# Reshaping a minibinder against a DUF3617 family protein

The surface this binder covers, on a DUF3617 family protein from Hyphomicrobiales, is a set of strands bearing small and hydrophobic side chains, bordered by acidic loops. The 93-residue minibinder meets it mainly with its second helix and the loop just before it. Every structure and binding effect described here is a computational prediction, not a measurement.

Target sequence: MVSAILATAEALPASAGQGRLPEALTGLWATEAASCAKPDNDDRVEITRDRIEFFAASCRIDALRQTKAGDYRMDETCEAEGEADAIAGRLIVKGRDRIEIRQGETRHALLRCPKPAAAARSNLQ

Starting binder: MEPNKDNPVELDASKYSLDELAEEMVKLFEKNPGKPLTVKFYIPPGDSIIYSHFVQAKVRKELAKRGYDASNIKIAHDKDKDGRRIAYIYRAQ

This is the structural model for those sequences.
Amino acid sequence: MVSAILATAEALPASAGQGRLPEALTGLWATEAASCAKPDNDDRVEITRDRIEFFAASCRIDALRQTKAGDYRMDETCEAEGEADAIAGRLIVKGRDRIEIRQGETRHALLRCPKPAAAARSNLQ
Amino acid sequence: MEPNKDNPVELDASKYSLDELAEEMVKLFEKNPGKPLTVKFYIPPGDSIIYSHFVQAKVRKELAKRGYDASNIKIAHDKDKDGRRIAYIYRAQ
Repeated sequence: MVSAILATAEALPASAGQGRLPEALTGLWATEAASCAKPDNDDRVEITRDRIEFFAASCRIDALRQTKAGDYRMDETCEAEGEADAIAGRLIVKGRDRIEIRQGETRHALLRCPKPAAAARSNLQ
Repeated sequence: MEPNKDNPVELDASKYSLDELAEEMVKLFEKNPGKPLTVKFYIPPGDSIIYSHFVQAKVRKELAKRGYDASNIKIAHDKDKDGRRIAYIYRAQ
């Protein structure tokens, strides 16, 4: 009998579900342009390749599937105040600077925050 | 830390948008100034604790805008025996 051979069927090199959003989606987003310049944390969302940082929760993307161009389905683990929860999410690209994040019945229409450098230099002579 | 679960005011989240639910809670906290108050609702199916955190954030923001102390408005989560997710938004003592 060769039953002992099956004891090691583990150890896949990459953990299943590590999500990596495109670099083009990373950065600071907000529900409206005015919130980009104000420290109003509940309107601002930071996106990295493997995380979405909401005002009161940090969500790791455990798995990412693209169902068509600009439409991402996500398995997420979100942590808030010491509690963790899993959720299925969706990120829909509406344009270069506009996205929508959906979680259940909730949707978050977001726009990319502009970079501030150009305004600072316009005050010269 | 822990909400007082012994007589929560229960709201039906399915009757409201997220903004409407937050406004209903603002009304409840305004009518009970300085008193312990716990508001309970079930998180909608397919949502997560993010939903309730967004509700809490809107409640705190609106209370502060109206001139109330919102620093003690806290949140906690639970599940019932069927696995349905419960949120409590409450004034900590």

Each variant is made from the current lead, the best design so far, and compared with it.

## p.His53Ile

Computed binding is essentially unchanged, so the starting design remains the lead. His53, on the binder's second helix, rests against target Ala56, Ala80 and Glu81. Isoleucine keeps Ala56 and exchanges the others for Phe55, apparently an even trade.

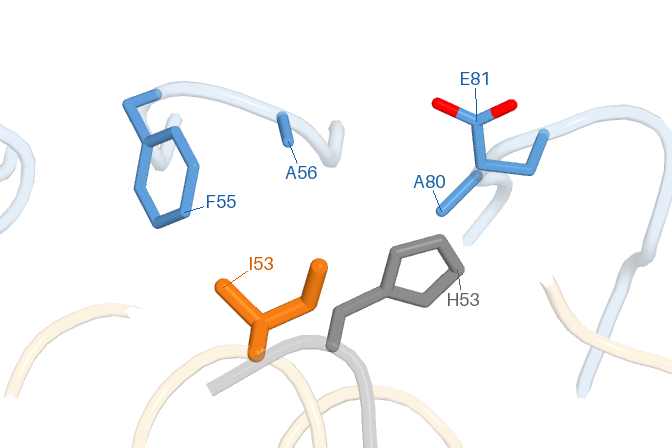
Close-up of p.His53Ile with target Phe55, Ala56, Ala80 and Glu81, showing the old side chain in gray, the new in orange and target residues in blue. Here and below, any dashes link polar atoms that lie close in one sampled model; the text counts only contacts that most of the models share.

## p.Phe54Gln

This variant ranks better and becomes the current lead. The binder's Phe54, also on the second helix, lay against the target's Phe54 and His108. Glutamine instead hydrogen-bonds to the backbone of target Phe55 and touches target Ala57. The binder shifts, and its Ile50 leaves target Phe54 and gains Glu79, Ala80 and Ile87. The benefit may come from this reseating as much as from the hydrogen bond.

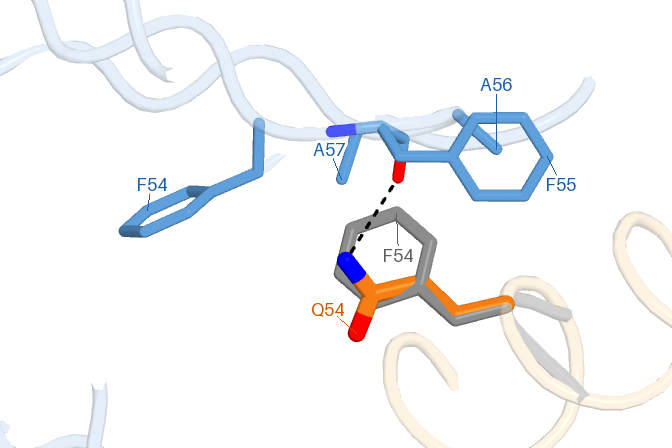
The p.Phe54Gln site with target Phe54, Phe55, Ala56 and Ala57, the old binder overlaid on the new placement.

## p.Gln54Val

Computed binding goes down, and Gln54 stays. Valine makes no lasting contact with the target, and binder Ile50 loses target Ala80. A short, nonpolar side chain cannot supply glutamine's hydrogen bond and probably lacks its reach.

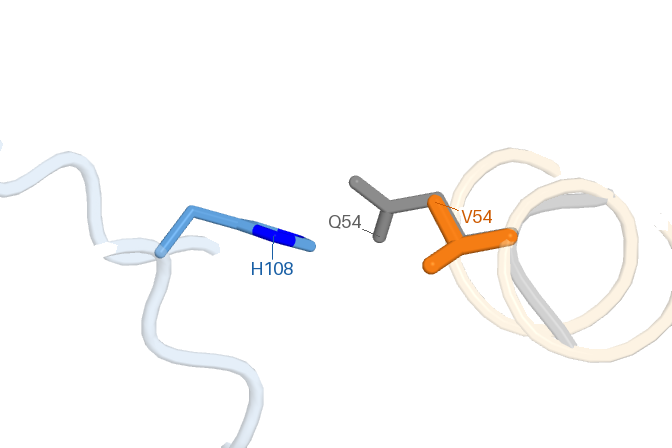
The p.Gln54Val site with target His108, the old binder overlaid on the new placement.

## p.Pro45Phe

The variant scores level with the lead and is not kept. In the binder's loop, proline and phenylalanine both only graze target Glu105, so the aromatic ring seems to find nothing useful to cover.

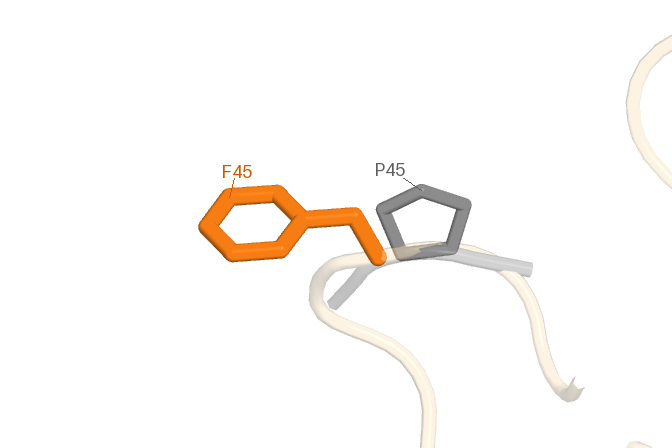
Close-up of p.Pro45Phe, with no target residue near enough to draw.

## p.Ile50Ala

The variant ranks far worse and is dropped. Ile50, early in the second helix, nestles against target Cys78, Glu79, Ala80 and Ile87. With alanine, the binder has no reliable placement on the target, plausibly because a methyl group leaves that space unfilled.

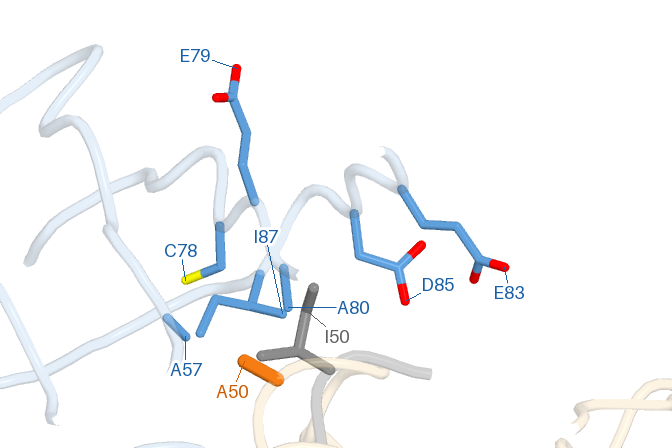
Close-up of p.Ile50Ala with target Ala57, Cys78, Glu79, Ala80, Glu83, Asp85 and Ile87.

## p.Ile50Tyr

Computed binding falls sharply, and the lead stands. The modelled complex is too uncertain to read contacts from, but tyrosine's ring may be too bulky for the space isoleucine occupies.

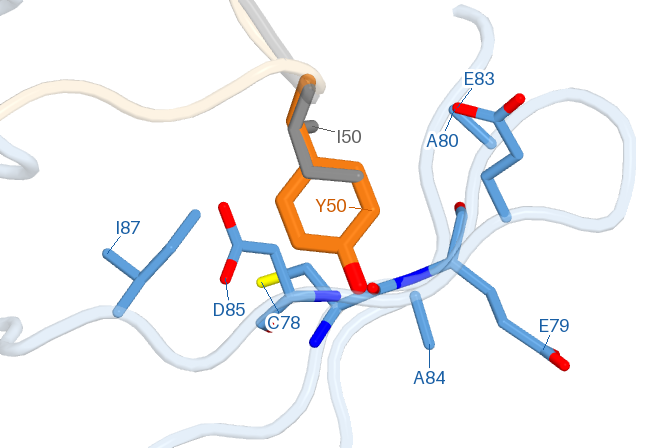
The p.Ile50Tyr variant overlaid on the lead's placement, with target Cys78, Glu79, Ala80, Glu83, Ala84, Asp85 and Ile87.

## p.Ser48Glu

This mutation scores far below the lead and is discarded. Ser48, in the loop just before the second helix, sits against target Asp85 and Ile87. No dependable binding arrangement emerges with glutamate, whose greater length and negative charge would likely be unwelcome beside Asp85.

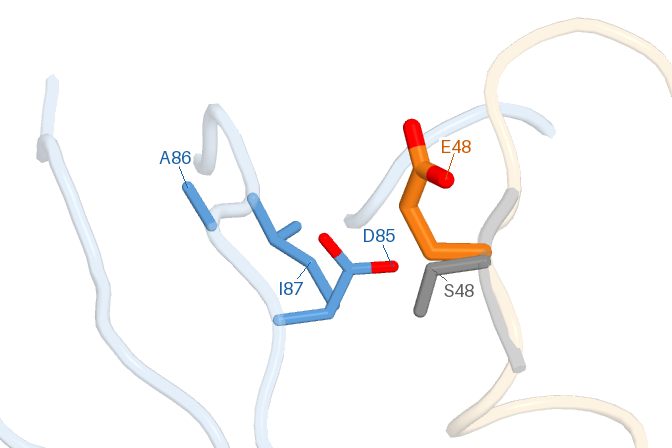
Close-up of p.Ser48Glu with target Asp85, Ala86 and Ile87.

## p.Ile50Pro

The modelled interaction gets much weaker, so Ile50 stays. Again the binder's position is uncertain. Proline lacks isoleucine's reach toward target Cys78 and Ile87, and its ring may also disturb the start of the helix.

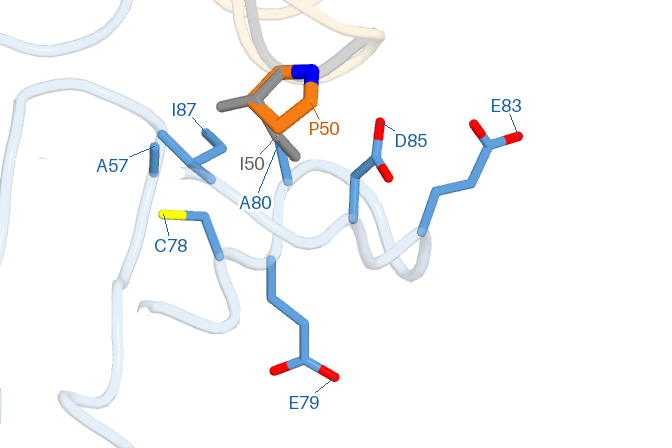
The p.Ile50Pro variant overlaid on the lead's placement, with target Ala57, Cys78, Glu79, Ala80, Glu83, Asp85 and Ile87.

## p.Ile50Leu

Leucine ranks far worse and is set aside, with no trustworthy model of the complex. It matches isoleucine in size and hydrophobicity but branches one carbon farther from the backbone. This suggests that the target selects for shape here.

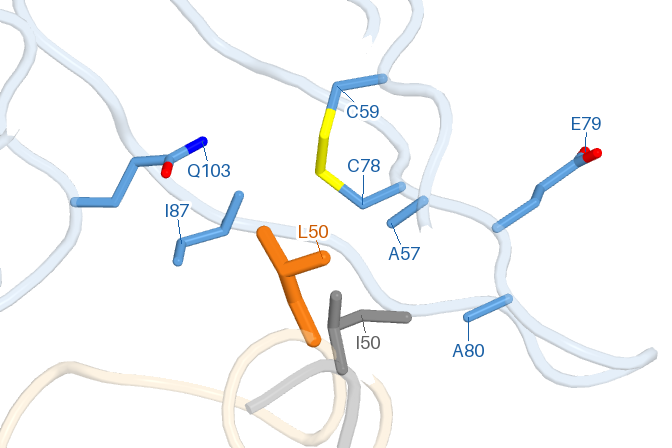
Close-up of p.Ile50Leu with target Ala57, Cys59, Cys78, Glu79, Ala80, Ile87 and Gln103.

## p.Glu30Lys

Computed binding goes up, and Lys30 is carried forward. Neither residue at this position on the binder's first helix holds a contact with the target. The only new pairing puts binder Glu62 near the like-charged target Asp42, so contacts do not explain the gain. A less negative binder may simply suit this acidic surface.

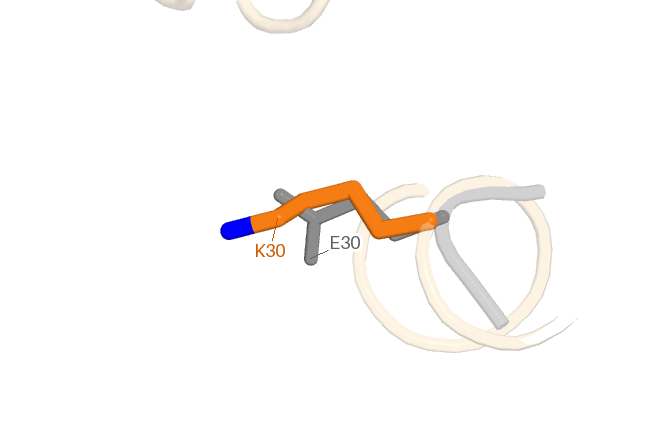
Close-up of p.Glu30Lys, with no target residue near enough to draw.

## p.Asp47Ser

The variant scores below the lead, which keeps Asp47. That aspartate, in the binder's loop, hydrogen-bonds to target Thr106. Serine here only brushes Gln103, Gly104 and Glu105, and the lost bond is the likely cost.

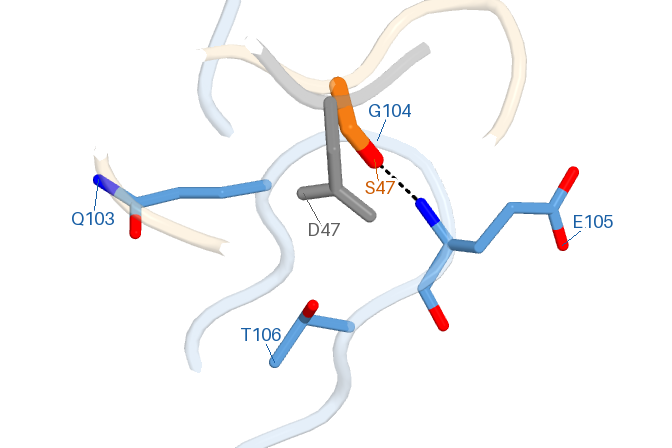
Close-up of p.Asp47Ser with target Gln103, Gly104, Glu105 and Thr106.

## p.Glu62Arg

This variant is predicted to bind more tightly and takes over as lead. On the second helix, Glu62 faced target Asp42, and arginine turns that repulsion into a salt bridge. Binder Lys58 also gains a hydrogen bond to the Asp42 backbone. The charge reversal appears to outweigh some costs: binder Gln54 and Lys61 lose their hydrogen bonds to the target backbone, and binder Asp19 now lies near Asp42.

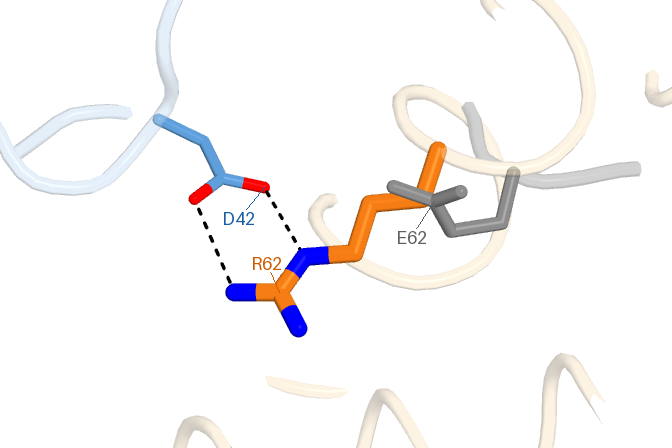
Close-up of p.Glu62Arg with target Asp42.

## p.Lys58Arg

Computed binding drops steeply, and Lys58 is retained. From the second helix, this lysine forms a salt bridge with target Asp42, hydrogen-bonds to its backbone and leans on both Asp42 and Phe55. Arginine keeps the backbone bond and some contact with Asp42, but loses the salt bridge and Phe55. Positive charge alone seems insufficient, perhaps because the broader guanidinium group fits poorly.

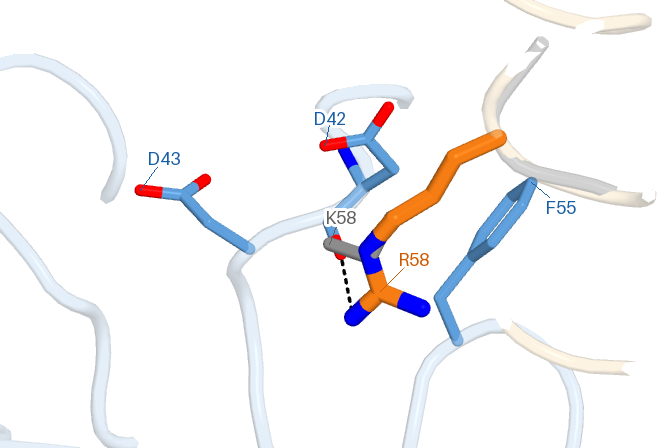
Close-up of p.Lys58Arg with target Asp42, Asp43 and Phe55.

## p.Asp47Ser with Arg62 present

On this lead, the mutation ranks better and is kept. Serine now preserves aspartate's hydrogen bond to target Thr106 and adds one to the Gln103 backbone. The backbones of binder Pro45 and Ile49 also gain hydrogen bonds to target Glu105 and Asp85, respectively. Only p.Glu62Arg separates this from the earlier attempt, so serine's value appears to depend on how the rest of the binder sits.

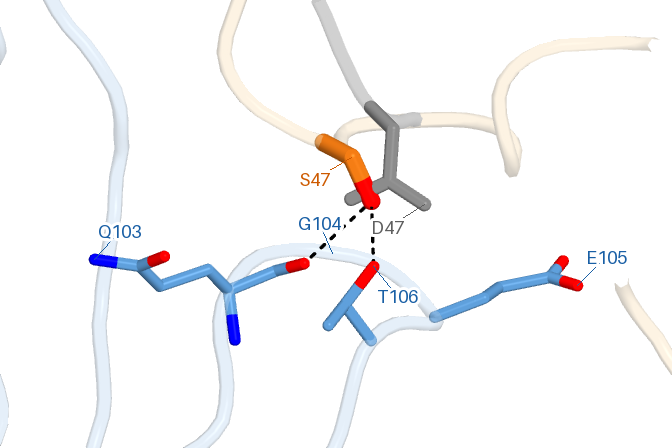
Close-up of p.Asp47Ser in the Arg62 design, with target Gln103, Gly104, Glu105 and Thr106.

## p.Leu18Ser

The variant is predicted to bind much more weakly and is not adopted. Leu18, on the first helix, only skims target His108, and serine has no stable contact. Yet binder Pro44 loses target Glu105, Ile49 loses its backbone bond to Asp85, and Ile50 loses target Ala57. Leucine may help support the binder's own fold, which would explain such scattered losses.

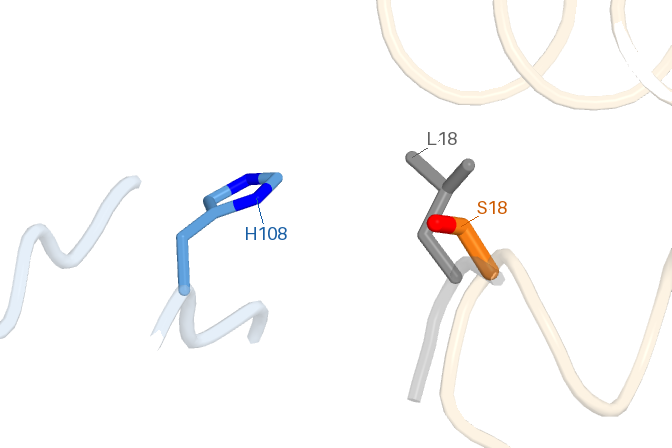
Close-up of p.Leu18Ser with target His108.

## p.Ile50Asn

Asparagine scores far below the lead and is rejected. Ile50 now lies against target Ala57, Cys78, Glu79 and Ala80, whereas the variant cannot be placed with any certainty. A polar amide probably matches neither the shape nor the largely nonpolar character of this spot.

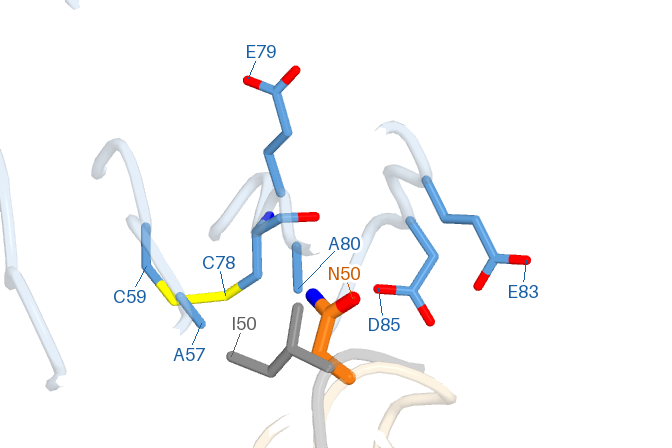
Close-up of p.Ile50Asn with target Ala57, Cys59, Cys78, Glu79, Ala80, Glu83 and Asp85.

## p.Lys58Tyr

The modelled interaction weakens greatly, leaving the lead unchanged. Tyrosine gives up all of lysine's contacts with target Asp42 and Phe55 and only grazes Asp43. Like arginine, it seems unable to reproduce the fit of a slender chain with a charged tip.

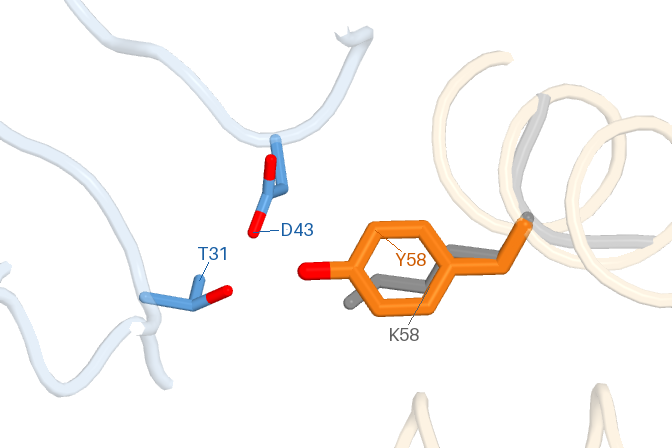
The p.Lys58Tyr site with target Thr31 and Asp43, the old binder overlaid on the new placement.

## The final design

The best design carries p.Glu30Lys/p.Asp47Ser/p.Phe54Gln/p.Glu62Arg. It ranks far better than the start, and its interface is predicted with confidence.

Final binder: MEPNKDNPVELDASKYSLDELAEEMVKLFKKNPGKPLTVKFYIPPGSSIIYSHQVQAKVRKRLAKRGYDASNIKIAHDKDKDGRRIAYIYRAQ

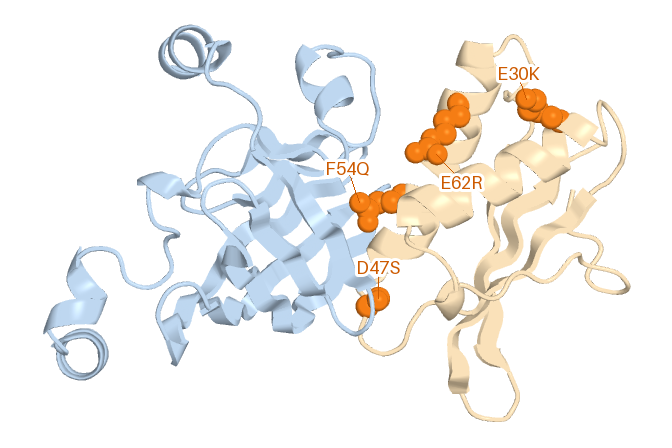
The whole final complex, with the target in pale blue, the binder in pale orange and side chains that differ from the start as orange spheres.

## What this target wants

Against the target's strands, the predictions favor isoleucine at binder position 50, where every replacement tried does far worse, even leucine. At binder position 54 they prefer glutamine to phenylalanine or valine, while position 53 accepts histidine or isoleucine.

Along the acidic loop, they favor well-placed positive charge. Binder Lys58 and Arg62 pair with target Asp42, and Lys61 and Lys65 with Asp40, though the latter two lysines were never varied. Position 58 appears to need lysine specifically. Away from the interface, lysine is preferred to glutamate at position 30.

In the binder's loop, the models favor small hydrogen-bonding side chains: Ser48 beside target Asp85, and Ser47 beside Gln103 and Thr106 once Arg62 is present. They argue against glutamate at 48 or 62, where it would face target aspartates, and against trading Leu18 for serine, however little it touches the target.